The target was the SpoOB alpha-helical domain-containing protein from Sporosarcina, possibly a single domain of it, with the sequence: MNKSELTVRDAMKFARHDFLNELQLILMHMDLNNVPEARRKLLEATEHMRNDSQLSGLDMPVLETWLLTFDWNYSAFTKELETTIVPSTSARKADDQVIVEVLDGIFQQLVNGADPYADNRVNITVVITGDEWEVSLSLPGQTAPIVWNDVYEKEWAAELSRDNEYWTFTIRGH

The starting design was an 81-residue minibinder: GREEQIARIEARAAADEAGFAQLRAALEALARRIQESLRGASEELRRTFDAAIDELRRLMQDDTEAIRADYREELEEARRQ

This is the structural model for those sequences.
Amino acid sequence: MNKSELTVRDAMKFARHDFLNELQLILMHMDLNNVPEARRKLLEATEHMRNDSQLSGLDMPVLETWLLTFDWNYSAFTKELETTIVPSTSARKADDQVIVEVLDGIFQQLVNGADPYADNRVNITVVITGDEWEVSLSLPGQTAPIVWNDVYEKEWAAELSRDNEYWTFTIRGH
Amino acid sequence: GREEQIARIEARAAADEAGFAQLRAALEALARRIQESLRGASEELRRTFDAAIDELRRLMQDDTEAIRADYREELEEARRQ
Repeated sequence: MNKSELTVRDAMKFARHDFLNELQLILMHMDLNNVPEARRKLLEATEHMRNDSQLSGLDMPVLETWLLTFDWNYSAFTKELETTIVPSTSARKADDQVIVEVLDGIFQQLVNGADPYADNRVNITVVITGDEWEVSLSLPGQTAPIVWNDVYEKEWAAELSRDNEYWTFTIRGH
Repeated sequence: GREEQIARIEARAAADEAGFAQLRAALEALARRIQESLRGASEELRRTFDAAIDELRRLMQDDTEAIRADYREELEEARRQ
């Protein structure tokens, strides 16, 4: 079976085995009476599984695979993920290869500016309504976000906003 | 043939069921160790660990049921061919 035939089920199987390893690490810290580290690892494991569980039912295999492999490709970041399918009467569905192109292009730029030793948390929100899609990224910082000129050539709408300590970058398309 | 395809799907499903059981047993062993290690700790700290363990139980069960449903659909399709 080649790389292009990896299914969501196969990826979830890998995630379950990773969880088994994480649970053993938590037990090791408890055996050493290192309660603060055990707590931190437990919260990380819970967040990891919560992110993976949101991928069930998307019916968007390119997007699902990208999200499941995110931690391998962008290890400098810790993602918090929310995905939503809004009911729609549209006969067409959003093209998840385009959504992945947007996400991957953004993170290729973000990784260049990231401190690999910091806790780089990013909130990723994907909302899909029929053939329309919206991707939002929220991250902390004082630095102006990237300028992505390809947005105008591809007829995507983009906006940037600030809410307290966070920048939110939103791209919409169809 | 078709009978070999069905047998392969059933073998994968059985292997995943063994993995589900192994993961669940590890989670319950963790829960017991947490109870033992936090005996006498503050109620707030115990509740933090208990809540996280309960969430892991729910998430693991949801994943297990989704994968079981996927195998049922795959077997139904293979049997129709």

The site was a largely helical surface where the target's hydrophobic F19, L20, L23, L27, L42 and M49 lay beside its basic R9, K13 and R16. Two binder helices covered it. Helix 1 supplied F20, L23, L27 and L30, and helix 2 supplied F49, L56, L59 and M60. Salt bridges joined binder D16 to target K13 and R16, binder R33 to target D31, binder E55 to target R50, and binder E74 to target R9. Every structure and binding effect described here was predicted by computation, not measured. Each step was compared with the best design up to that point, called the reference.

The first step, L23->I/D70->I, ranked better than the starting design and became the reference. In helix 1, binder I23 lay against target R16, F19 and L20, as the leucine had. In helix 2, position 70 only grazed target R9 before and after. New contacts arose elsewhere, with binder I34, L38 and D63 meeting target M30, V35 and M49, respectively. The helices may have settled more closely, but neither change could be credited alone.

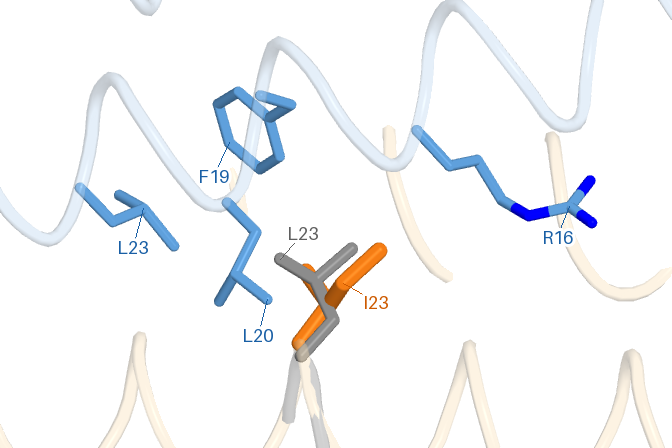
Binder L23->I, with the old side chain in gray, the new one in orange, and target R16, F19, L20 and L23 in blue. Each close-up shows one of several predicted models, with close polar atoms joined by dashes; the text counts only contacts that most of the models share.

R33->P/I53->V left the ranking about the same, and the reference was kept. Proline in helix 1 still touched target L27 but lacked the salt bridge to target D31, while valine in helix 2 lost a marginal contact with target L42. The binder shifted, moving its F20 from target R16 to M12 and K13. Proline usually strains a helix, so the new contacts may have offset a cost.

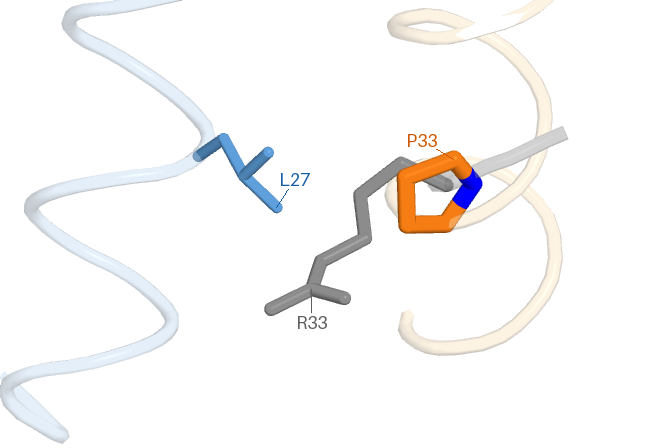
Binder R33->P beside target L27, with the old binder laid onto the new pose.

L59->R was predicted to diminish binding and was dropped. This helix 2 leucine had rested against target M49 and R50, and the variant could not be placed reliably on the target. A positive charge was probably a poor match for a methionine and another arginine.

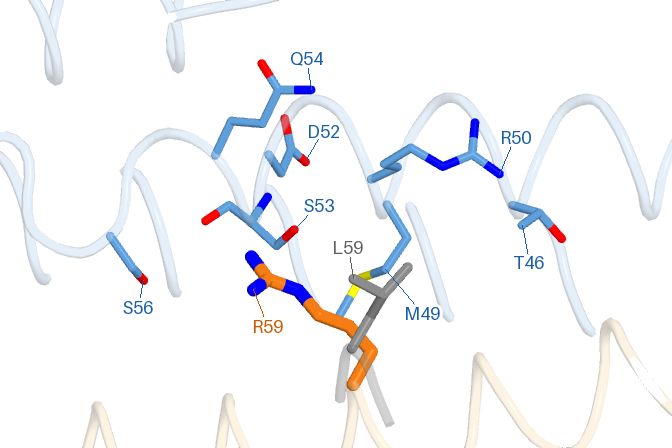
Binder L59->R, overlaid on the earlier pose, among target residues including M49, R50, D52 and S53.

For I34->L/E74->A, the predicted effect was negative, and the reference stood. Binder I34 had contacted target M30. Binder E74 had touched target M1 and paired with target R9, although it also lay near the like-charged target E5. No dependable binding arrangement emerged for the variant. Loss of the salt bridge was a plausible cause, but the altered branching at position 34 could also have mattered.

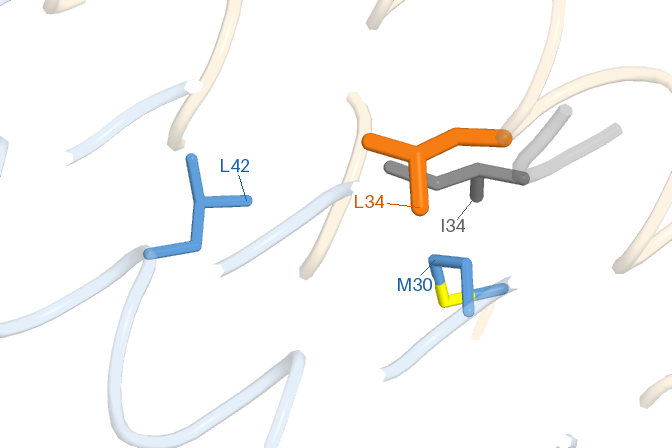
Binder I34->L with target M30 and L42.

E74->F ranked lower and was not retained. Phenylalanine could not replace the charge pairing with target R9 and found no steady partner. The binder moved, bringing its F20 and D63 against target F14, while its D16 and F20 lost their hold on target R16. This suggested that the glutamate near the end of helix 2 helped to align the interface.

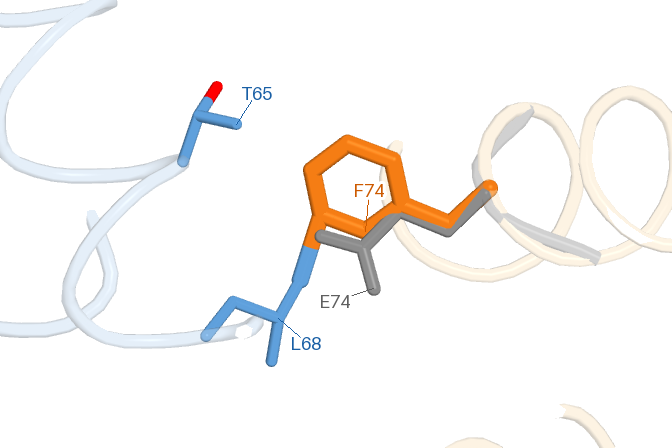
Binder E74->F with target T65 and L68, the old binder superimposed on the new pose.

With I23->W/L59->E, the design was far less likely to bind, by the model, and both changes were discarded. Its position on the target was left uncertain. Tryptophan may have been too bulky for the space beside target R16, F19 and L20, and glutamate put a charge where leucine had covered target M49. Either change or both could have been responsible.

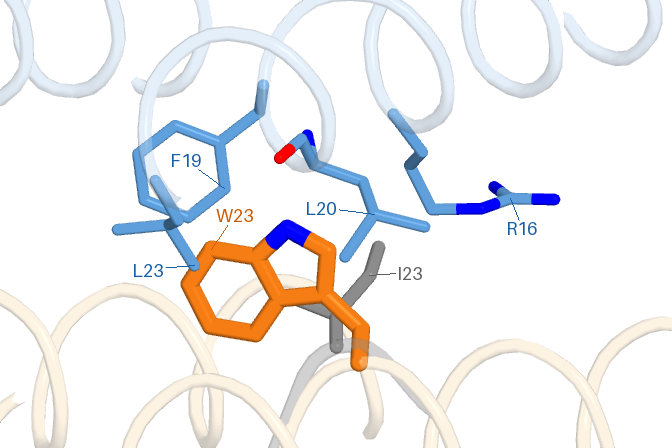
Binder I23->W, overlaid on the earlier pose, with target R16, F19, L20 and L23.

The predicted effect of I23->A was roughly neutral, so isoleucine stayed. Alanine kept the contact with target R16 but no longer reached target F19 or L20. Those two contacts apparently contributed little in this reference, which tolerated a much smaller side chain here.

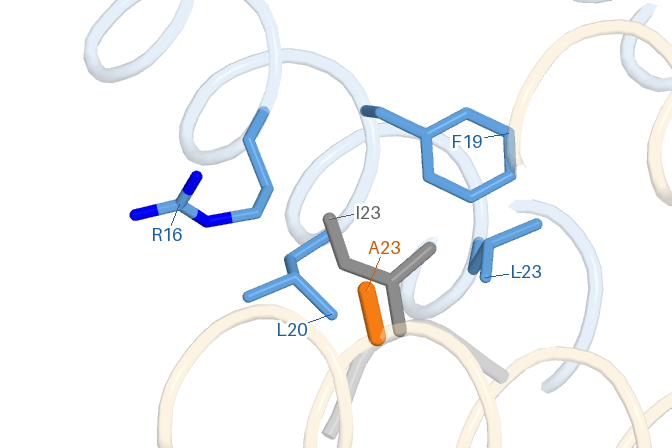
Binder I23->A facing target R16, F19, L20 and L23.

E74->Y ranked worse, leaving the reference in place. Tyrosine lay against target M1 and E5 but gave up the salt bridge to target R9, which paired with binder D16 instead. Alanine, phenylalanine and tyrosine at position 74 had all appeared in lower-ranking variants, consistent with a preference for an acid opposite target R9.

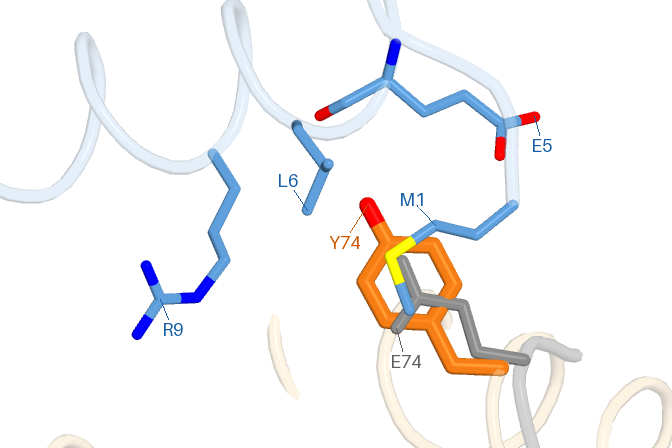
Binder E74->Y near target M1, E5, L6 and R9.

L56->Q was predicted to boost binding greatly and gave the new reference. In the middle of helix 2, leucine had contacted target F19, T46 and M49, of which glutamine kept F19 and M49. The binder also shifted. Its F20 gained target M12 and K13 and its A26 reached target L20, while contacts from binder D16, Q22 and I23 to target R16, L20 and F19, respectively, were lost. Glutamine can pack through its methylene groups while turning its amide toward water, which may have suited the new pose. The contacts alone did not explain so large a gain.

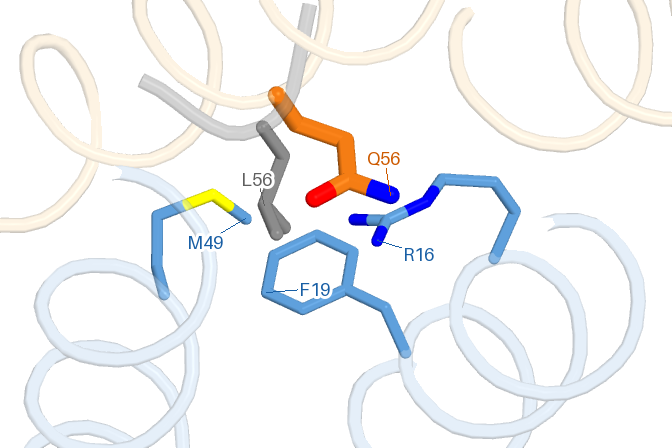
Binder L56->Q with target R16, F19 and M49, the old binder laid onto the new pose.

F20->V/L30->F ranked far lower and was set aside. Along helix 1, binder F20 had covered target M12, K13 and R16, and binder L30 had sat among target L20, L23 and Q24. The variant yielded no trustworthy complex. Valine, which is smaller and less suited to helices, may have left a gap, and phenylalanine may have crowded the target helix. The step did not separate these effects.

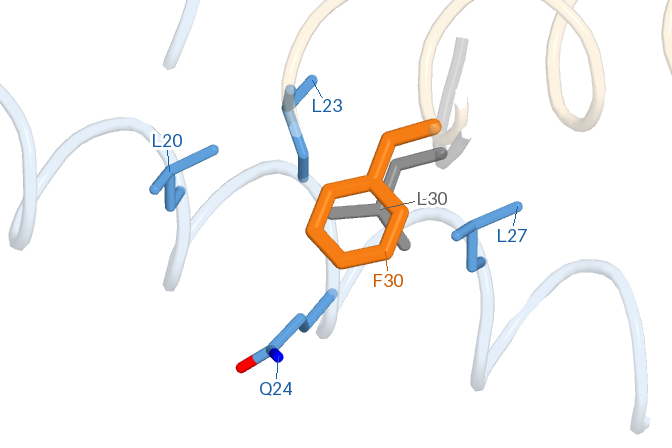
Binder L30->F with target L20, L23, Q24 and L27.

F49->L made little difference to predicted binding and was not carried forward. The smaller side chain in helix 2 kept target L42 but lost target L23. Elsewhere, gains that included a hydrogen bond from binder S37 to target D31 came with losses such as the contact of binder I34 with target I26. These exchanges may have roughly cancelled.

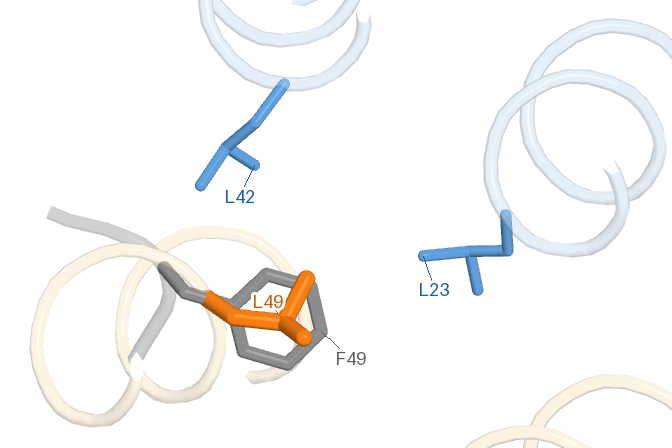
Binder F49->L beside target L23 and L42.

L59->K had a strongly negative predicted effect, and leucine was retained. In this reference it lay among target R16, M49, D52 and S53, whereas the lysine variant had no well-defined placement. The nearby target D52 was apparently not enough to accommodate a positive charge. Together with the arginine and glutamate variants, this suggested that position 59 needed a nonpolar side chain.

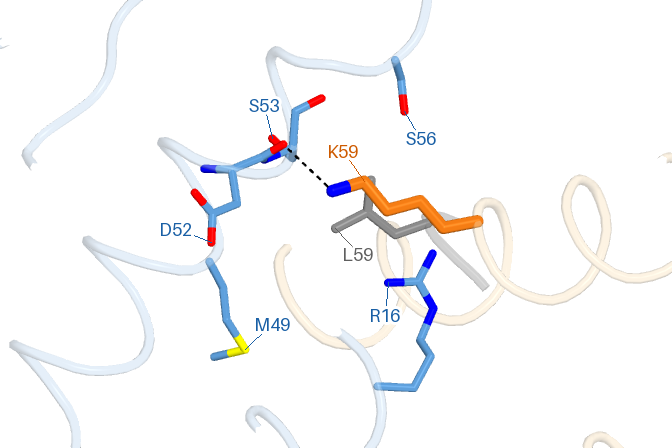
Binder L59->K among target R16, M49, D52, S53 and S56.

A66->R made the design more likely to bind, by the model, and was adopted into the reference. Alanine in helix 2 had scarcely reached target M12. Arginine lay against that methionine and formed a salt bridge with target E64. Its length probably served both purposes, offering a hydrocarbon stem to the methionine and a charged tip to the acid.

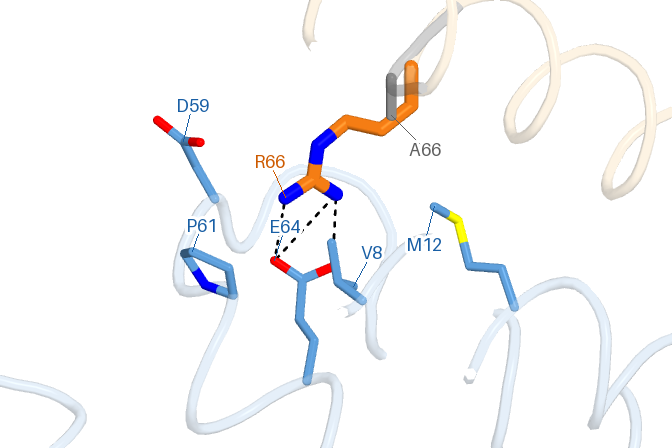
Binder A66->R with target V8, M12, D59, P61 and E64.

L59->F/R66->L was predicted to diminish binding, so neither change was kept. Phenylalanine preserved the contacts with target R16, M49, D52 and S53, and binder A52 gained target M49. Leucine at position 66 still touched target M12 but could not pair with target E64. The lost salt bridge was the simplest explanation, although a cost from the larger residue at position 59 could not be excluded.

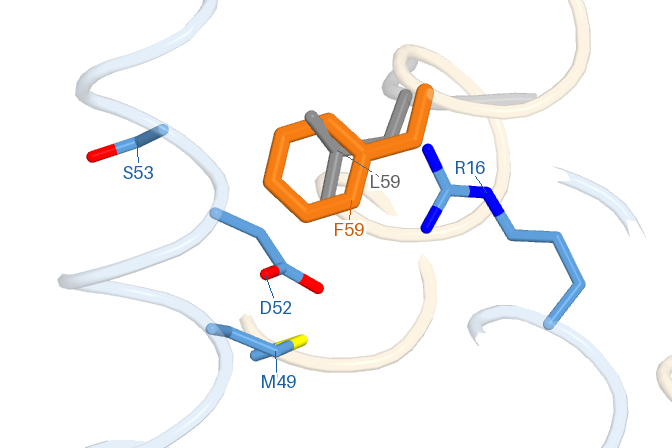
Binder L59->F facing target R16, M49, D52 and S53.

L27->A/I67->Y ranked far worse and was also dropped. Binder L27 had rested on target F19 and L20, which alanine only brushed. Binder I67 had engaged target R9 and M12, whereas tyrosine made just a glancing contact with the methionine. Binder L30, T48 and I53 lost contacts as well. Packing thus loosened along both helices, perhaps because one replacement was too short and the other the wrong shape.

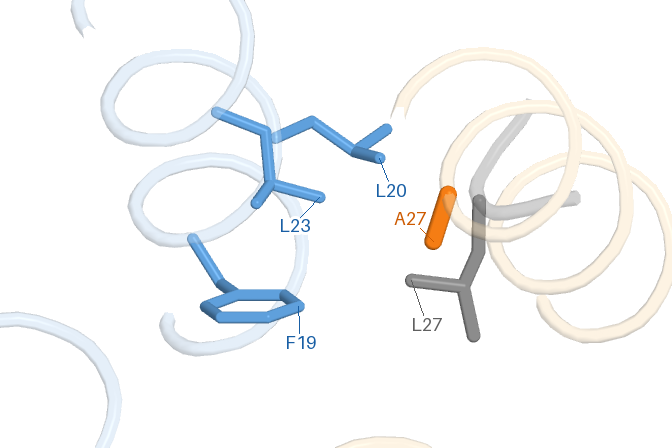
Binder L27->A opposite target F19, L20 and L23.

The predicted effect of F20->Y was positive, and the variant became the reference. Phenylalanine had touched target M12 and K13, and tyrosine kept only the lysine. Farther along the chain, binder R33 gained a salt bridge to target D31, and binder I34 and L38 met target M30 and L42, respectively. Binder D16 lost its pairing with target R9, and binder T48 left target L42. The hydroxyl may have suited the polar surroundings, but the local contacts did not account for the improvement.

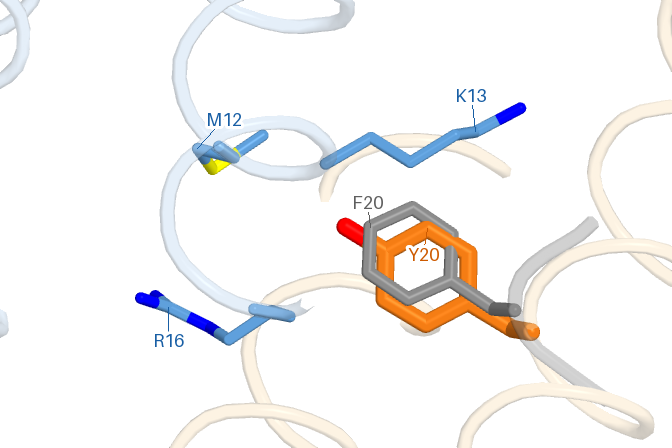
Binder F20->Y near target M12, K13 and R16.

The best design overall carried F20->Y/L23->I/L56->Q/A66->R/D70->I. It ranked far better than the start, and its interface was predicted with confidence. Its sequence was: GREEQIARIEARAAADEAGYAQIRAALEALARRIQESLRGASEELRRTFDAAIDEQRRLMQDDTERIRAIYREELEEARRQ

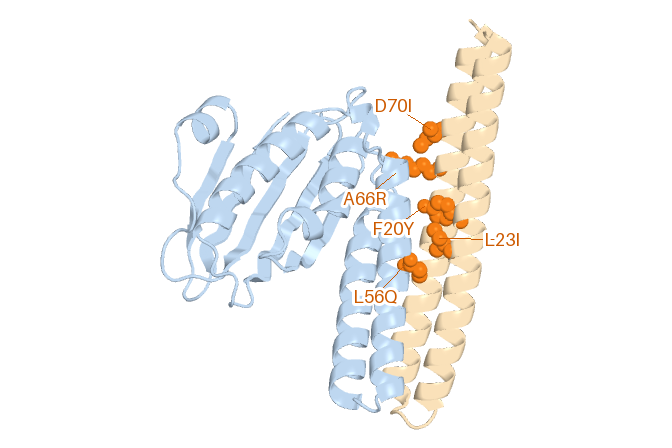
The whole final complex, with the target in pale blue, the binder in pale orange, and the side chains that differ from the start as orange spheres.

Against this target, the predictions favored a hydrophobic core flanked by matched charges. On helix 1, aliphatic side chains at binder positions 27, 30 and 34 covered the target surface from F19 to M30. On helix 2, binder L59 lay against target R16 and D52, and binder I67 against target R9 and M12. The favored charges were an acid at binder position 74 for target R9 and an arginine at position 66 for target E64. Binder D16, R33 and D63 added salt bridges to target K13, D31 and R16, respectively, although none was tested alone. More hydrophobicity was not always preferred, since glutamine ranked far above leucine at binder position 56 and tyrosine above phenylalanine at position 20. Binder positions 23 and 49 tolerated smaller nonpolar residues.

The predictions disfavored a charge at binder position 59 and removal of the acid at position 74. Paired changes gave less specific grounds for avoiding bulky aromatics at positions 23, 30 and 67, smaller residues at positions 20 and 27, and loss of the arginine at position 66.